# Computed mutation trials of a 92-residue minibinder against archaeal Alba

The target is the DNA/RNA-binding protein Alba, from Archaea.

Target sequence: MSSVRSDIIYIGKKPLMTYVTSAIIQLATLPIITIKARGQSMGVAIDVSQIVLRKTKPAFSIADIKIGSESLVSSDGRNRDVSTIDISIKRNTP

Starting design, the first running best: DTAIRAIKRAIRMLEFFIKILKDLIDELKKELAKEKKKKAKPGKDDDDDDEEIEEEIEEDKEFIRLIRKIINIFKGYLREAEEILIMLAKAD

Predicted complex (target, then binder):
């Protein structure tokens, strides 16, 4: 919980521009970042990535997109599978 | 020539990021104003809503402070890059 990596942005329920801001801040100093989302937040992750690319064109590009699944344990002990997406954005080589 | 092109690209990138970061500060100031309005109109006897809004206000303030620090650092890098470009031009 407290060991969130600085090169990863987890999409939650904050305003869209908050995530865009965080991503651009990180890309100002890091060569690659990853935007992670689950379930219904996956569309937001795509939107964030495209806004970031548009605002920073042509300095960065999509490095990788991974689609997957995670098993989560709810408070009642049941397992639930949730779709996931990881979108990596990298600095372009000059 | 190759070194000069690399420095000019770095200067353009720094200028571009500084502009983007300044625009982001303006957007965050608008968000901060909205959040302060929400705090001024909380529901009666609902301290949990006030605490969530307070956290959003504090987070936006931290973003603005962080972005300002980064802008200042980038302005320093820009000055250094401009000095290097001048030295390379004098080497001709």
């Amino acid at each position: 919980m407290s060991s969130v990596r600085s090169d990863i942005i987890y999409i939650g329920k904050k305003p869209l521009m908050t995530y865009v801001t965080s991503a651009i801040i990180q890309l100002a100093t890091l060569p690659i970042i990853t935007i992670k989302a689950r379930g219904q937040s996956m569309g937001v992750a795509i939107d964030v990535s495209q806004i970031v690319l548009r605002k920073t064109k042509p300095a960065f590009s999509i490095a990788d997109i991974k689609i997957g699944s995670e098993s989560l344990v709810s408070s009642d002990g049941r397992n639930r599978d949730v779709s996931t997406i990881d979108i990596s954005i990298k600095r372009n080589t000059p | 020539d190759t070194a000069i092109r690399a420095i000019k690209r770095a200067i353009r990138m720094l200028e571009f990021f500084i502009k983007i970061l300044k625009d982001l500060i303006d957007e965050l100031k608008k968000e901060l104003a909205k959040e302060k309005k929400k705090k001024a109109k909380p529901g009666k006897d609902d301290d949990d809503d006030d605490e969530e809004i307070e956290e959003e206000i504090e987070e936006d303030k931290e973003f603005i402070r962080l972005i300002r620090k980064i802008i200042n650092i980038f302005k320093g890098y820009l000055r250094e890059a401009e000095e290097i470009l001048i030295m390379l031009a004098k080497a001709d």

Nothing here has been measured in a laboratory: the structures are computed, and each mutation's effect is called from a prediction model's own rating of the interface.

## Helix 2 of the binder against the target's Thr18 and Ile25

Trial 1 makes two mutations in the binder's helix 2, Phe63Leu and Ile67Leu. In the starting design, Phe63 packs against the target's Thr18 and Ile25, and Ile67 rests on Ile25 as well.

The predicted outcome of Phe63Leu with Ile67Leu for engagement of the target is no change, so the starting design remains the running best. In the model, Leu63 touches the target's Thr18 and Thr21, while Leu67 reaches Thr21 and Ile25. A likely reason is that leucine keeps both positions nonpolar.

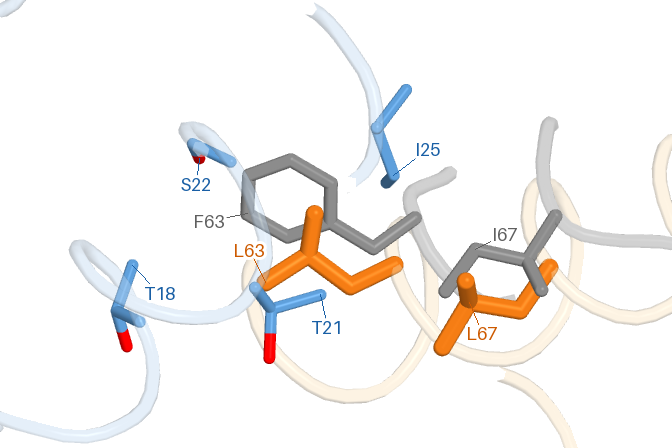
Close-up of Phe63Leu and Ile67Leu, with the old side chains in gray, the new ones in orange and the target's Thr18, Thr21, Ser22 and Ile25 in blue. The close-ups each come from a single predicted structure, whose polar contacts are dashed; the description keeps to bonds found in a majority of the models.

Trial 2 combines Glu31Val in helix 1 with Ile67Gln in helix 2. Glu31 has no lasting contact with the target in the running best; Ile67 packs on the target's Ile25.

By the computation, Glu31Val with Ile67Gln appears to compromise binding, and neither mutation is kept. The model does not place the variant reliably, so its new contacts cannot be read. One inference is that the polar amide of glutamine is a poorer neighbor for the target's Ile25 than isoleucine, though the pair was not separated.

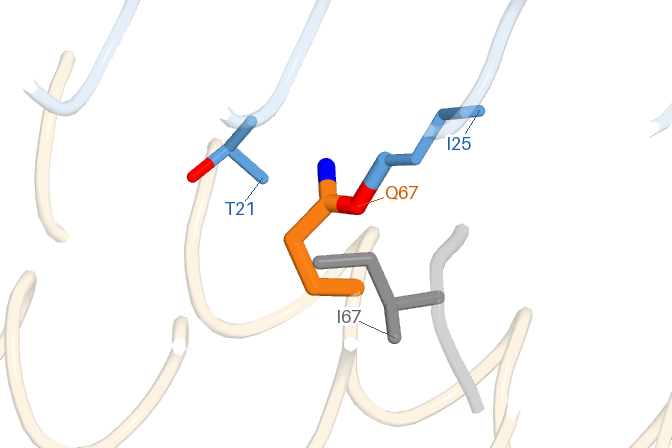
Close-up of Ile67Gln near the target's Thr21 and Ile25.

Trial 3 shortens two aromatic side chains of helix 2, through Phe63Ala and Phe74Leu. Phe63 contacts the target's Thr18 and Ile25, and Phe74 contacts the target's Ala28.

The binding call for Phe63Ala with Phe74Leu is a prediction of weakened binding relative to the running best, which stays as it was. No dependable contacts are available for either new residue. The loss of nonpolar bulk, greatest at position 63, may contribute.

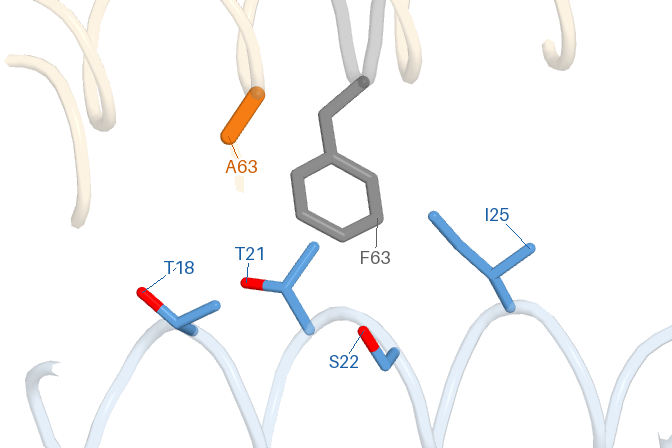
Close-up of Phe63Ala near the target's Thr18, Thr21, Ser22 and Ile25.

## Helix 1 of the binder against the target's Met17, Ile24 and Thr56

Trial 4 moves to helix 1, with Ile20Met and Glu27Ile. Ile20 lies against the target's Ile24 and Thr56, and Glu27 packs on the target's Met17.

The predicted outcome of Ile20Met with Glu27Ile for engagement of the target is a large loss, and both mutations are dropped. The variant's pose is too uncertain to show what replaces the old contacts. Both new side chains are nonpolar, so a simple loss of greasy character does not explain the result; removing the charge of Glu27 is one possible factor.

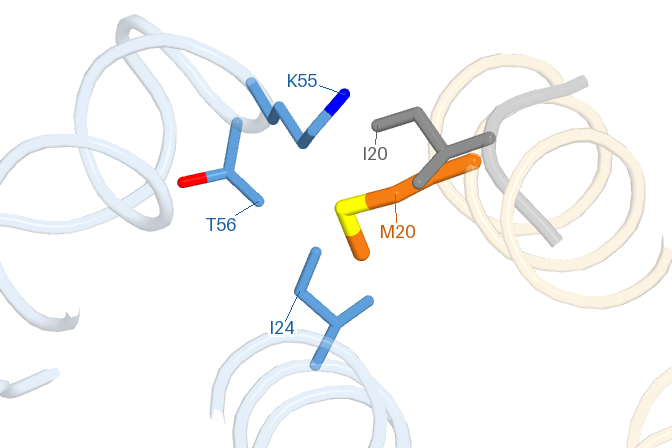
Close-up of Ile20Met, laid onto the earlier design's pose, with the target's Ile24, Lys55 and Thr56.

Trial 5 brings together Glu27Pro in helix 1 and Phe63Gln and Ile70Val in helix 2. Glu27 packs on the target's Met17, Phe63 on Thr18 and Ile25, and Ile70 makes only a marginal contact with Ile25.

By the computation, Glu27Pro, Phe63Gln and Ile70Val together appear to be neutral for binding, and the running best does not change. Pro27 and Val70 have no lasting target contact. Gln63, however, packs on the target's Thr18 and Thr21, and its side chain hydrogen-bonds to the backbone of Thr18 and to Ser22. These polar contacts plausibly offset what the phenylalanine gave up.

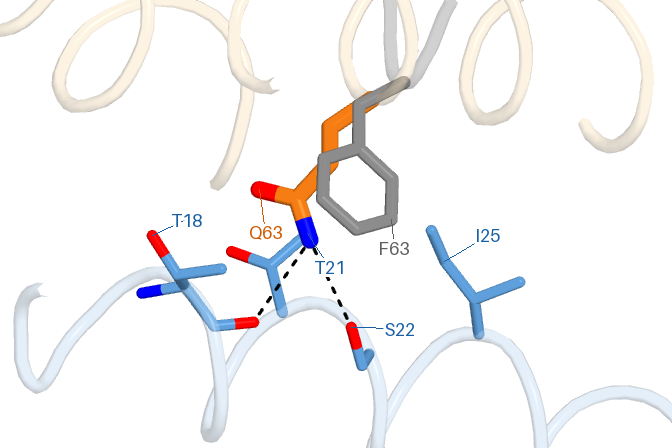
Close-up of Phe63Gln with the target's Thr18, Thr21, Ser22 and Ile25.

Trial 6 places three mutations in helix 1: Met13Leu, Ile20Ser and Glu27Lys. Met13 packs on the target's Ala59, Ile20 on Ile24 and Thr56, and Glu27 on Met17.

The binding call for Met13Leu, Ile20Ser and Glu27Lys is a prediction of far weaker binding relative to the running best, so none is carried forward. The model settles on no trustworthy placement for the new residues. Small, polar serine is a likely poor substitute for isoleucine beside the target's Ile24, but three changes arrived at once.

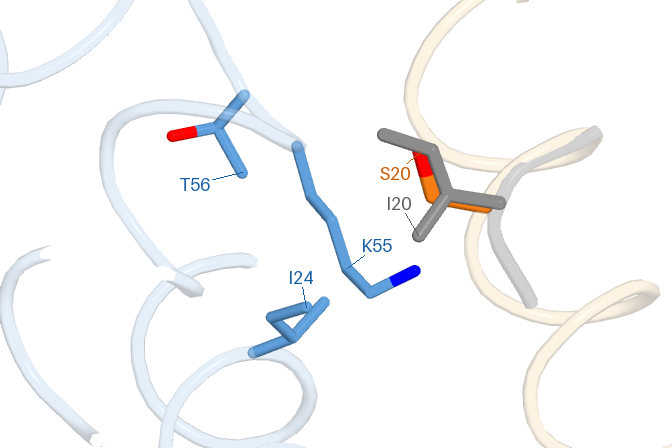
Close-up of Ile20Ser, laid onto the earlier design's pose, with the target's Ile24, Lys55 and Thr56.

## Both helices across the target's Lys14, Thr21 and Ile25

Trial 7 pairs Leu21Glu in helix 1 with Glu59Pro in helix 2. Leu21 only grazes the target's Ile24 and Ile25, whereas Glu59 forms a salt bridge with the target's Lys14.

The predicted outcome of Leu21Glu with Glu59Pro for engagement of the target is a loss, and the starting design is still the running best. New contacts cannot be assigned with confidence. Proline carries no charge to pair with the target's Lys14, which probably matters, although Leu21Glu could be responsible instead.

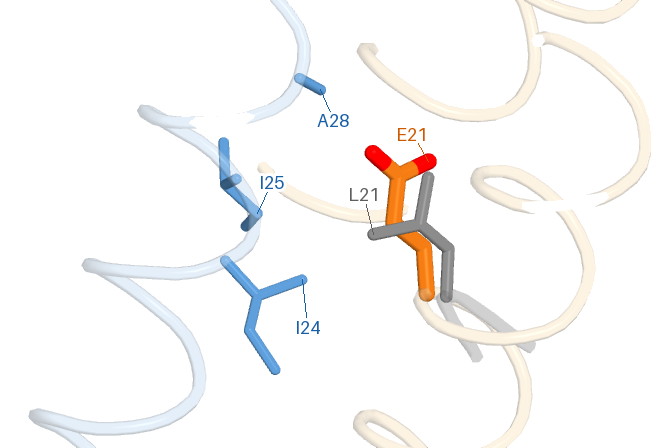
Close-up of Leu21Glu near the target's Ile24, Ile25 and Ala28.

Trial 8 tests Arg9His and Glu27Lys in helix 1 alongside Phe63Tyr in helix 2. Arg9 packs on the target's Pro94, Glu27 on Met17, and Phe63 on Thr18 and Ile25.

By the computation, the combination of Arg9His, Glu27Lys and Phe63Tyr appears to compromise binding, and all three are set aside. The predicted pose is not firm enough to list contacts. Lys27 puts a positive charge on a stretch of helix that faces a target rich in lysine, a plausible but unisolated cause.

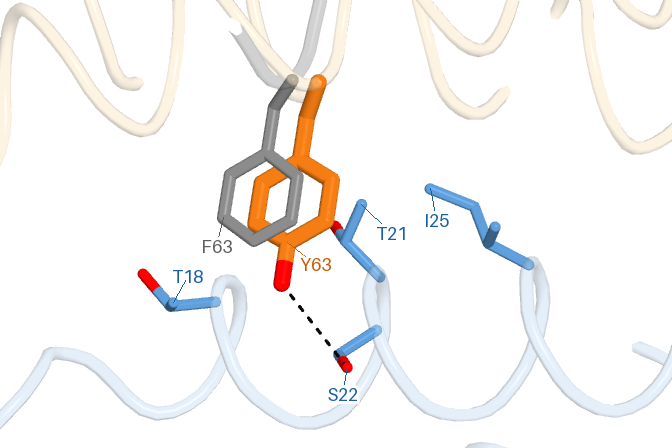
Close-up of Phe63Tyr with the target's Thr18, Thr21, Ser22 and Ile25.

Trial 9 makes one mutation in each helix, Leu24Lys in helix 1 and Leu66Phe in helix 2. Leu24 packs on the target's Thr21 and Ile24; Leu66 packs on the target's Ile25.

The binding call for Leu24Lys with Leu66Phe is a prediction of far weaker binding relative to the running best, which is retained. Neither new side chain has a position that can be trusted. A charged lysine in place of a leucine that touches the target's Ile24 is a likely contributor; the effect of the larger Phe66 remains unknown.

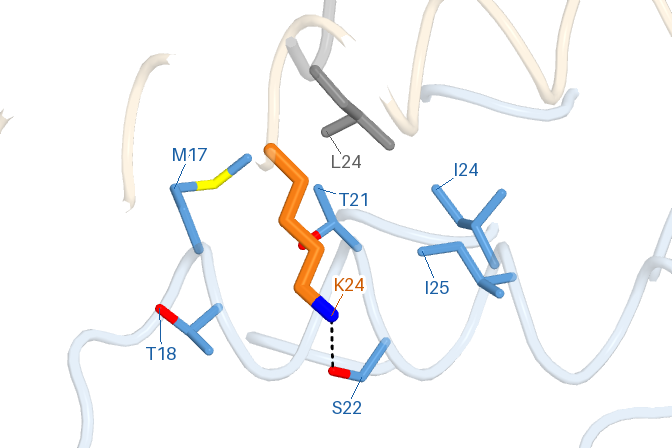
Close-up of Leu24Lys with the target's Met17, Thr18, Thr21, Ser22, Ile24 and Ile25.

## The helix 1 aromatics against the target's Ala28, Thr56 and Phe60

Trial 10 combines Phe17Thr and Glu31Ile in helix 1 with Glu59Gly in helix 2. Phe17 packs on the target's Ile24, Ala28 and Phe60, Glu31 has no lasting contact, and Glu59 pairs with Lys14 through a salt bridge.

The predicted outcome of Phe17Thr, Glu31Ile and Glu59Gly for engagement of the target is a large loss, and the running best stands. The interface of this variant is not resolved reliably. Threonine offers far less nonpolar surface than phenylalanine, and glycine has no charge for Lys14; either could plausibly contribute.

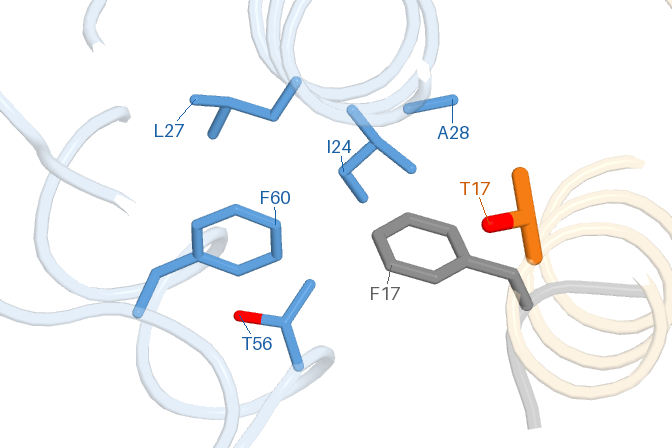
Close-up of Phe17Thr with the target's Ile24, Leu27, Ala28, Thr56 and Phe60.

Trial 11 introduces Ile20Val and Leu24Ser in helix 1 and Glu59Leu in helix 2. Ile20 touches the target's Ile24 and Thr56, Leu24 touches Thr21 and Ile24, and Glu59 forms the salt bridge with Lys14.

By the computation, Ile20Val, Leu24Ser and Glu59Leu together appear to compromise binding severely, and none is kept. There is no reliable view of the replacement contacts. Ile20Val is a small change in size, so the loss of leucine's nonpolar bulk at 24 or of the charge at 59 seems the likelier source.

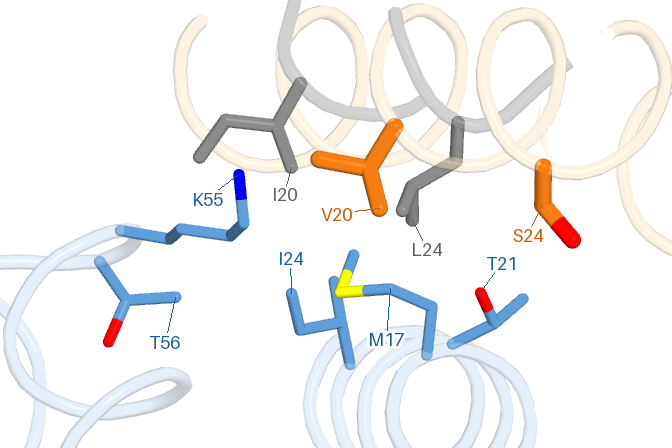
Close-up of Ile20Val and Leu24Ser, laid onto the earlier design's pose, with the target's Met17, Thr21, Ile24, Lys55 and Thr56.

Trial 12 enlarges two helix 1 side chains, Phe16Trp and Ile20Tyr, and adds Phe63Thr in helix 2. Phe16 packs on the target's Thr56, Ile20 on Ile24 and Thr56, and Phe63 on Thr18 and Ile25.

The binding call for Phe16Trp, Ile20Tyr and Phe63Thr is a prediction of far weaker binding relative to the running best, which is unchanged. The new side chains cannot be located with confidence. Extra bulk at 16 and 20 may be hard to accommodate, but the smaller, polar Thr63 clouds that reading.

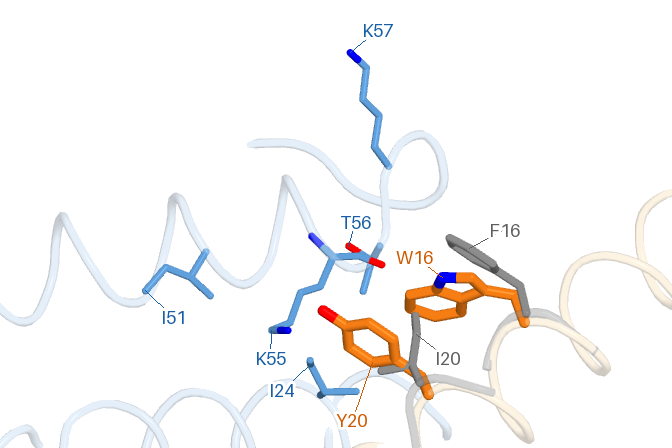
Close-up of Phe16Trp and Ile20Tyr, laid onto the earlier design's pose, with the target's Ile24, Ile51, Lys55, Thr56 and Lys57.

Trial 13 keeps to helix 1, with Phe16Ile, Phe17Gln and Leu28Arg. Phe16 packs on the target's Thr56, Phe17 on Ile24, Ala28 and Phe60, and Leu28 makes a slight contact with Thr21.

The predicted outcome of Phe16Ile, Phe17Gln and Leu28Arg for engagement of the target is a large loss, so the starting design continues as the running best. Its new contacts are not dependable. Two aromatic rings disappear and a positive charge arrives, all plausible handicaps that this trial cannot rank.

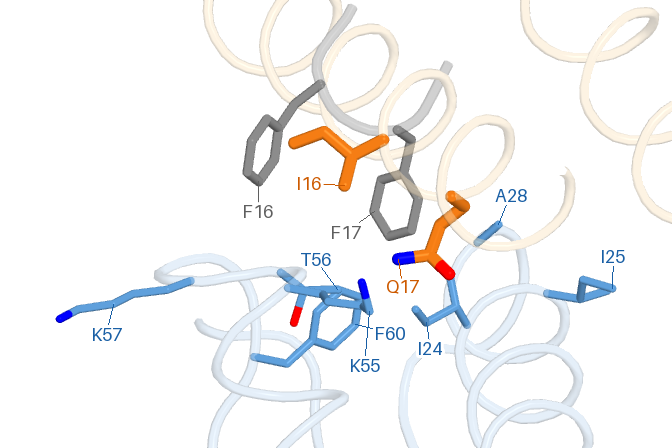
Close-up of Phe16Ile and Phe17Gln, laid onto the earlier design's pose, with the target's Ile24, Ile25, Ala28, Lys55, Thr56, Lys57 and Phe60.

## The target's Lys13 to Pro15 loop and the adjoining helix

Trial 14 joins Met13Leu in helix 1 to Glu56Phe and Phe63Leu in helix 2. Met13 packs on the target's Ala59, Glu56 has no lasting contact, and Phe63 packs on Thr18 and Ile25.

By the computation, Met13Leu, Glu56Phe and Phe63Leu together appear to boost binding by a large margin. All three are carried forward in a new running best. Phe56 now packs on the target's Lys13, Lys14 and Pro15, Leu63 touches Thr18 and Thr21, and Leu13 has no lasting contact. Elsewhere, Leu28 packs on Thr21, while Glu31 packs on Pro15 and its side chain hydrogen-bonds to the backbone of Met17; Phe74 loses Ala28. The new aromatic contact with the loop is a plausible source of the gain, though it was not tested alone.

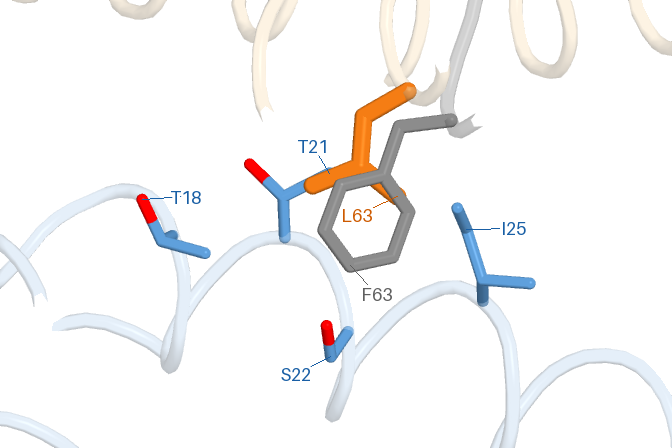
Close-up of Phe63Leu with the target's Thr18, Thr21, Ser22 and Ile25.

Trial 15 applies Glu27Asp in helix 1 and Asp92Ala in the binder's terminal loop. In the new running best, Glu27 packs on the target's Met17 and forms a salt bridge with Lys55; Asp92 touches nothing lasting.

The binding call for Glu27Asp with Asp92Ala is a prediction of no change relative to the running best, so Glu27 and Asp92 stay. Asp27 retains both the Met17 contact and the Lys55 salt bridge, consistent with its having the same charge. Ala92 remains without a lasting contact, and Glu31 loses its hydrogen bond to the backbone of Met17.

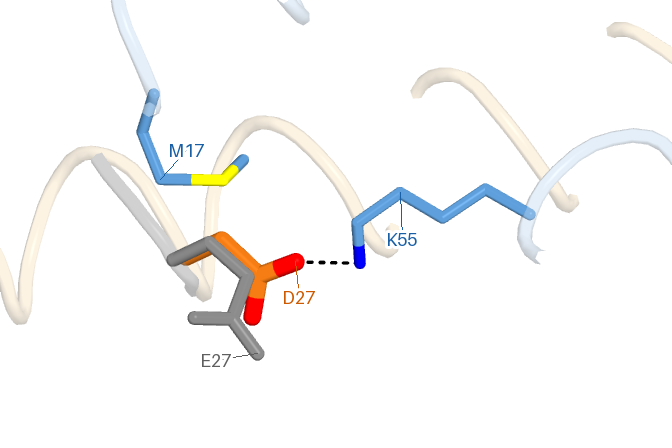
Close-up of Glu27Asp with the target's Met17 and Lys55.

Trial 16 alters both sides of the loop contact, with Glu31Val in helix 1 and Phe56Gln in helix 2. Glu31 packs on the target's Pro15 and Met17, and its side chain hydrogen-bonds to Thr18 and to the backbone of Met17 and Thr18. Phe56 packs on Lys13, Lys14 and Pro15.

The predicted outcome of Glu31Val with Phe56Gln for engagement of the target is a large loss, and both are rejected. Val31 has no lasting contact, and Gln56 keeps only Pro15. Glu59 also stops touching Thr18, while Phe17 gains Leu27 and Phe74 gains Ala28. The shrunken contact with the loop probably outweighs those gains.

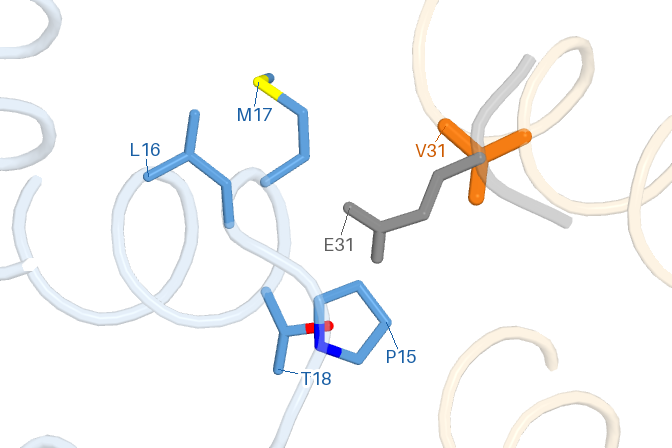
Close-up of Glu31Val with the target's Pro15, Leu16, Met17 and Thr18.

Trial 17 combines Phe17Met in helix 1 with Glu52Lys in helix 2. Phe17 packs on the target's Phe60 in the running best, and Glu52 makes a marginal contact with Lys13.

By the computation, Phe17Met with Glu52Lys appears to compromise binding severely, and the running best is kept. Met17 of the binder touches the target's Ala28 instead of Phe60, and Lys52 still only grazes Lys13. Contacts of Phe16 with Ala59 and Leu63 with Thr18 disappear, as does Glu31's hydrogen bond to the backbone of the target's Met17. Losing an aromatic partner for Phe60 and setting lysine near lysine are both plausible causes.

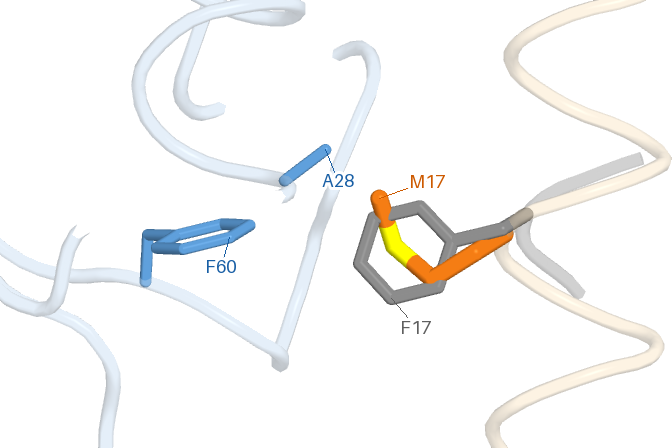
Close-up of Phe17Met with the target's Ala28 and Phe60.

Trial 18 makes two mutations in helix 1, Glu31Thr and Glu35Leu. Glu31 has the Pro15, Met17 and Thr18 contacts described in Trial 16, and Glu35 packs on the target's Pro15.

The binding call for Glu31Thr with Glu35Leu is a prediction of improved binding relative to the running best, and both are carried forward. Thr31 and Leu35 each pack on Pro15. Asp60 gains a contact with Thr18, while Leu63 loses its own. Nonpolar Leu35 may suit the proline better than a charged residue, but the lost hydrogen bonds of Glu31 leave the gain only partly explained.

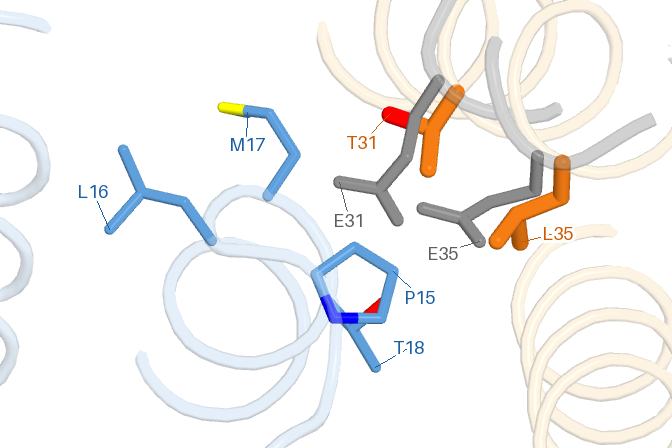
Close-up of Glu31Thr and Glu35Leu with the target's Pro15, Leu16, Met17 and Thr18.

The overall best is the design from Trial 18. It carries Met13Leu, Glu31Thr, Glu35Leu, Glu56Phe and Phe63Leu, and is predicted to bind far better than the starting design.

Best design: DTAIRAIKRAIRLLEFFIKILKDLIDELKKTLAKLKKKKAKPGKDDDDDDEEIEEFIEEDKELIRLIRKIINIFKGYLREAEEILIMLAKAD

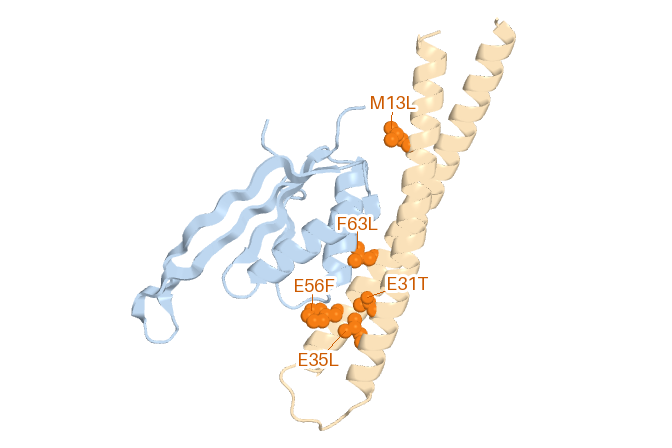
The whole complex, with the target in pale blue, the binder in pale orange and the side chains that differ from the start as orange spheres.

## What this target wants from a binder

The predictions favor a nonpolar face on helix 1. Phe16 meets the target's Thr56 and Ala59, Phe17 meets Ala28 and Phe60, Ile20 meets Ile24 and Thr56, and Leu24 meets Thr21, Ile24 and Lys55. Every replacement tried at these four positions falls in a trial with a large predicted loss. Each had company, so the safest reading is to keep these residues, not to rank them.

On helix 2, the predictions favor nonpolar side chains at 66 and 67, against the target's Ile25. Leucine at 67 is tolerated, while glutamine there appears in a weaker pair. Position 63 is more permissive: leucine and glutamine both occur in neutral trials, and leucine is in the best design. Alanine, threonine and tyrosine occur only in weakened combinations.

The target's Lys13 to Pro15 loop favors an aromatic residue at 56, with Leu35 and Thr31 on Pro15. Valine or isoleucine at 31 appears only in losing combinations.

Acidic residues suit the surrounding lysines. In the best design, Glu52 pairs with Lys13, Glu59 with Lys14, and Asp23 and Glu27 with Lys55. Aspartate also serves at 27, and even proline is tolerated there in one neutral combination, so that salt bridge may not be essential. The predictions advise against lysine at 27 or 52, loss of the acid at 59, and charge at 21, 24 or 28, with the caution that none of these was tested alone.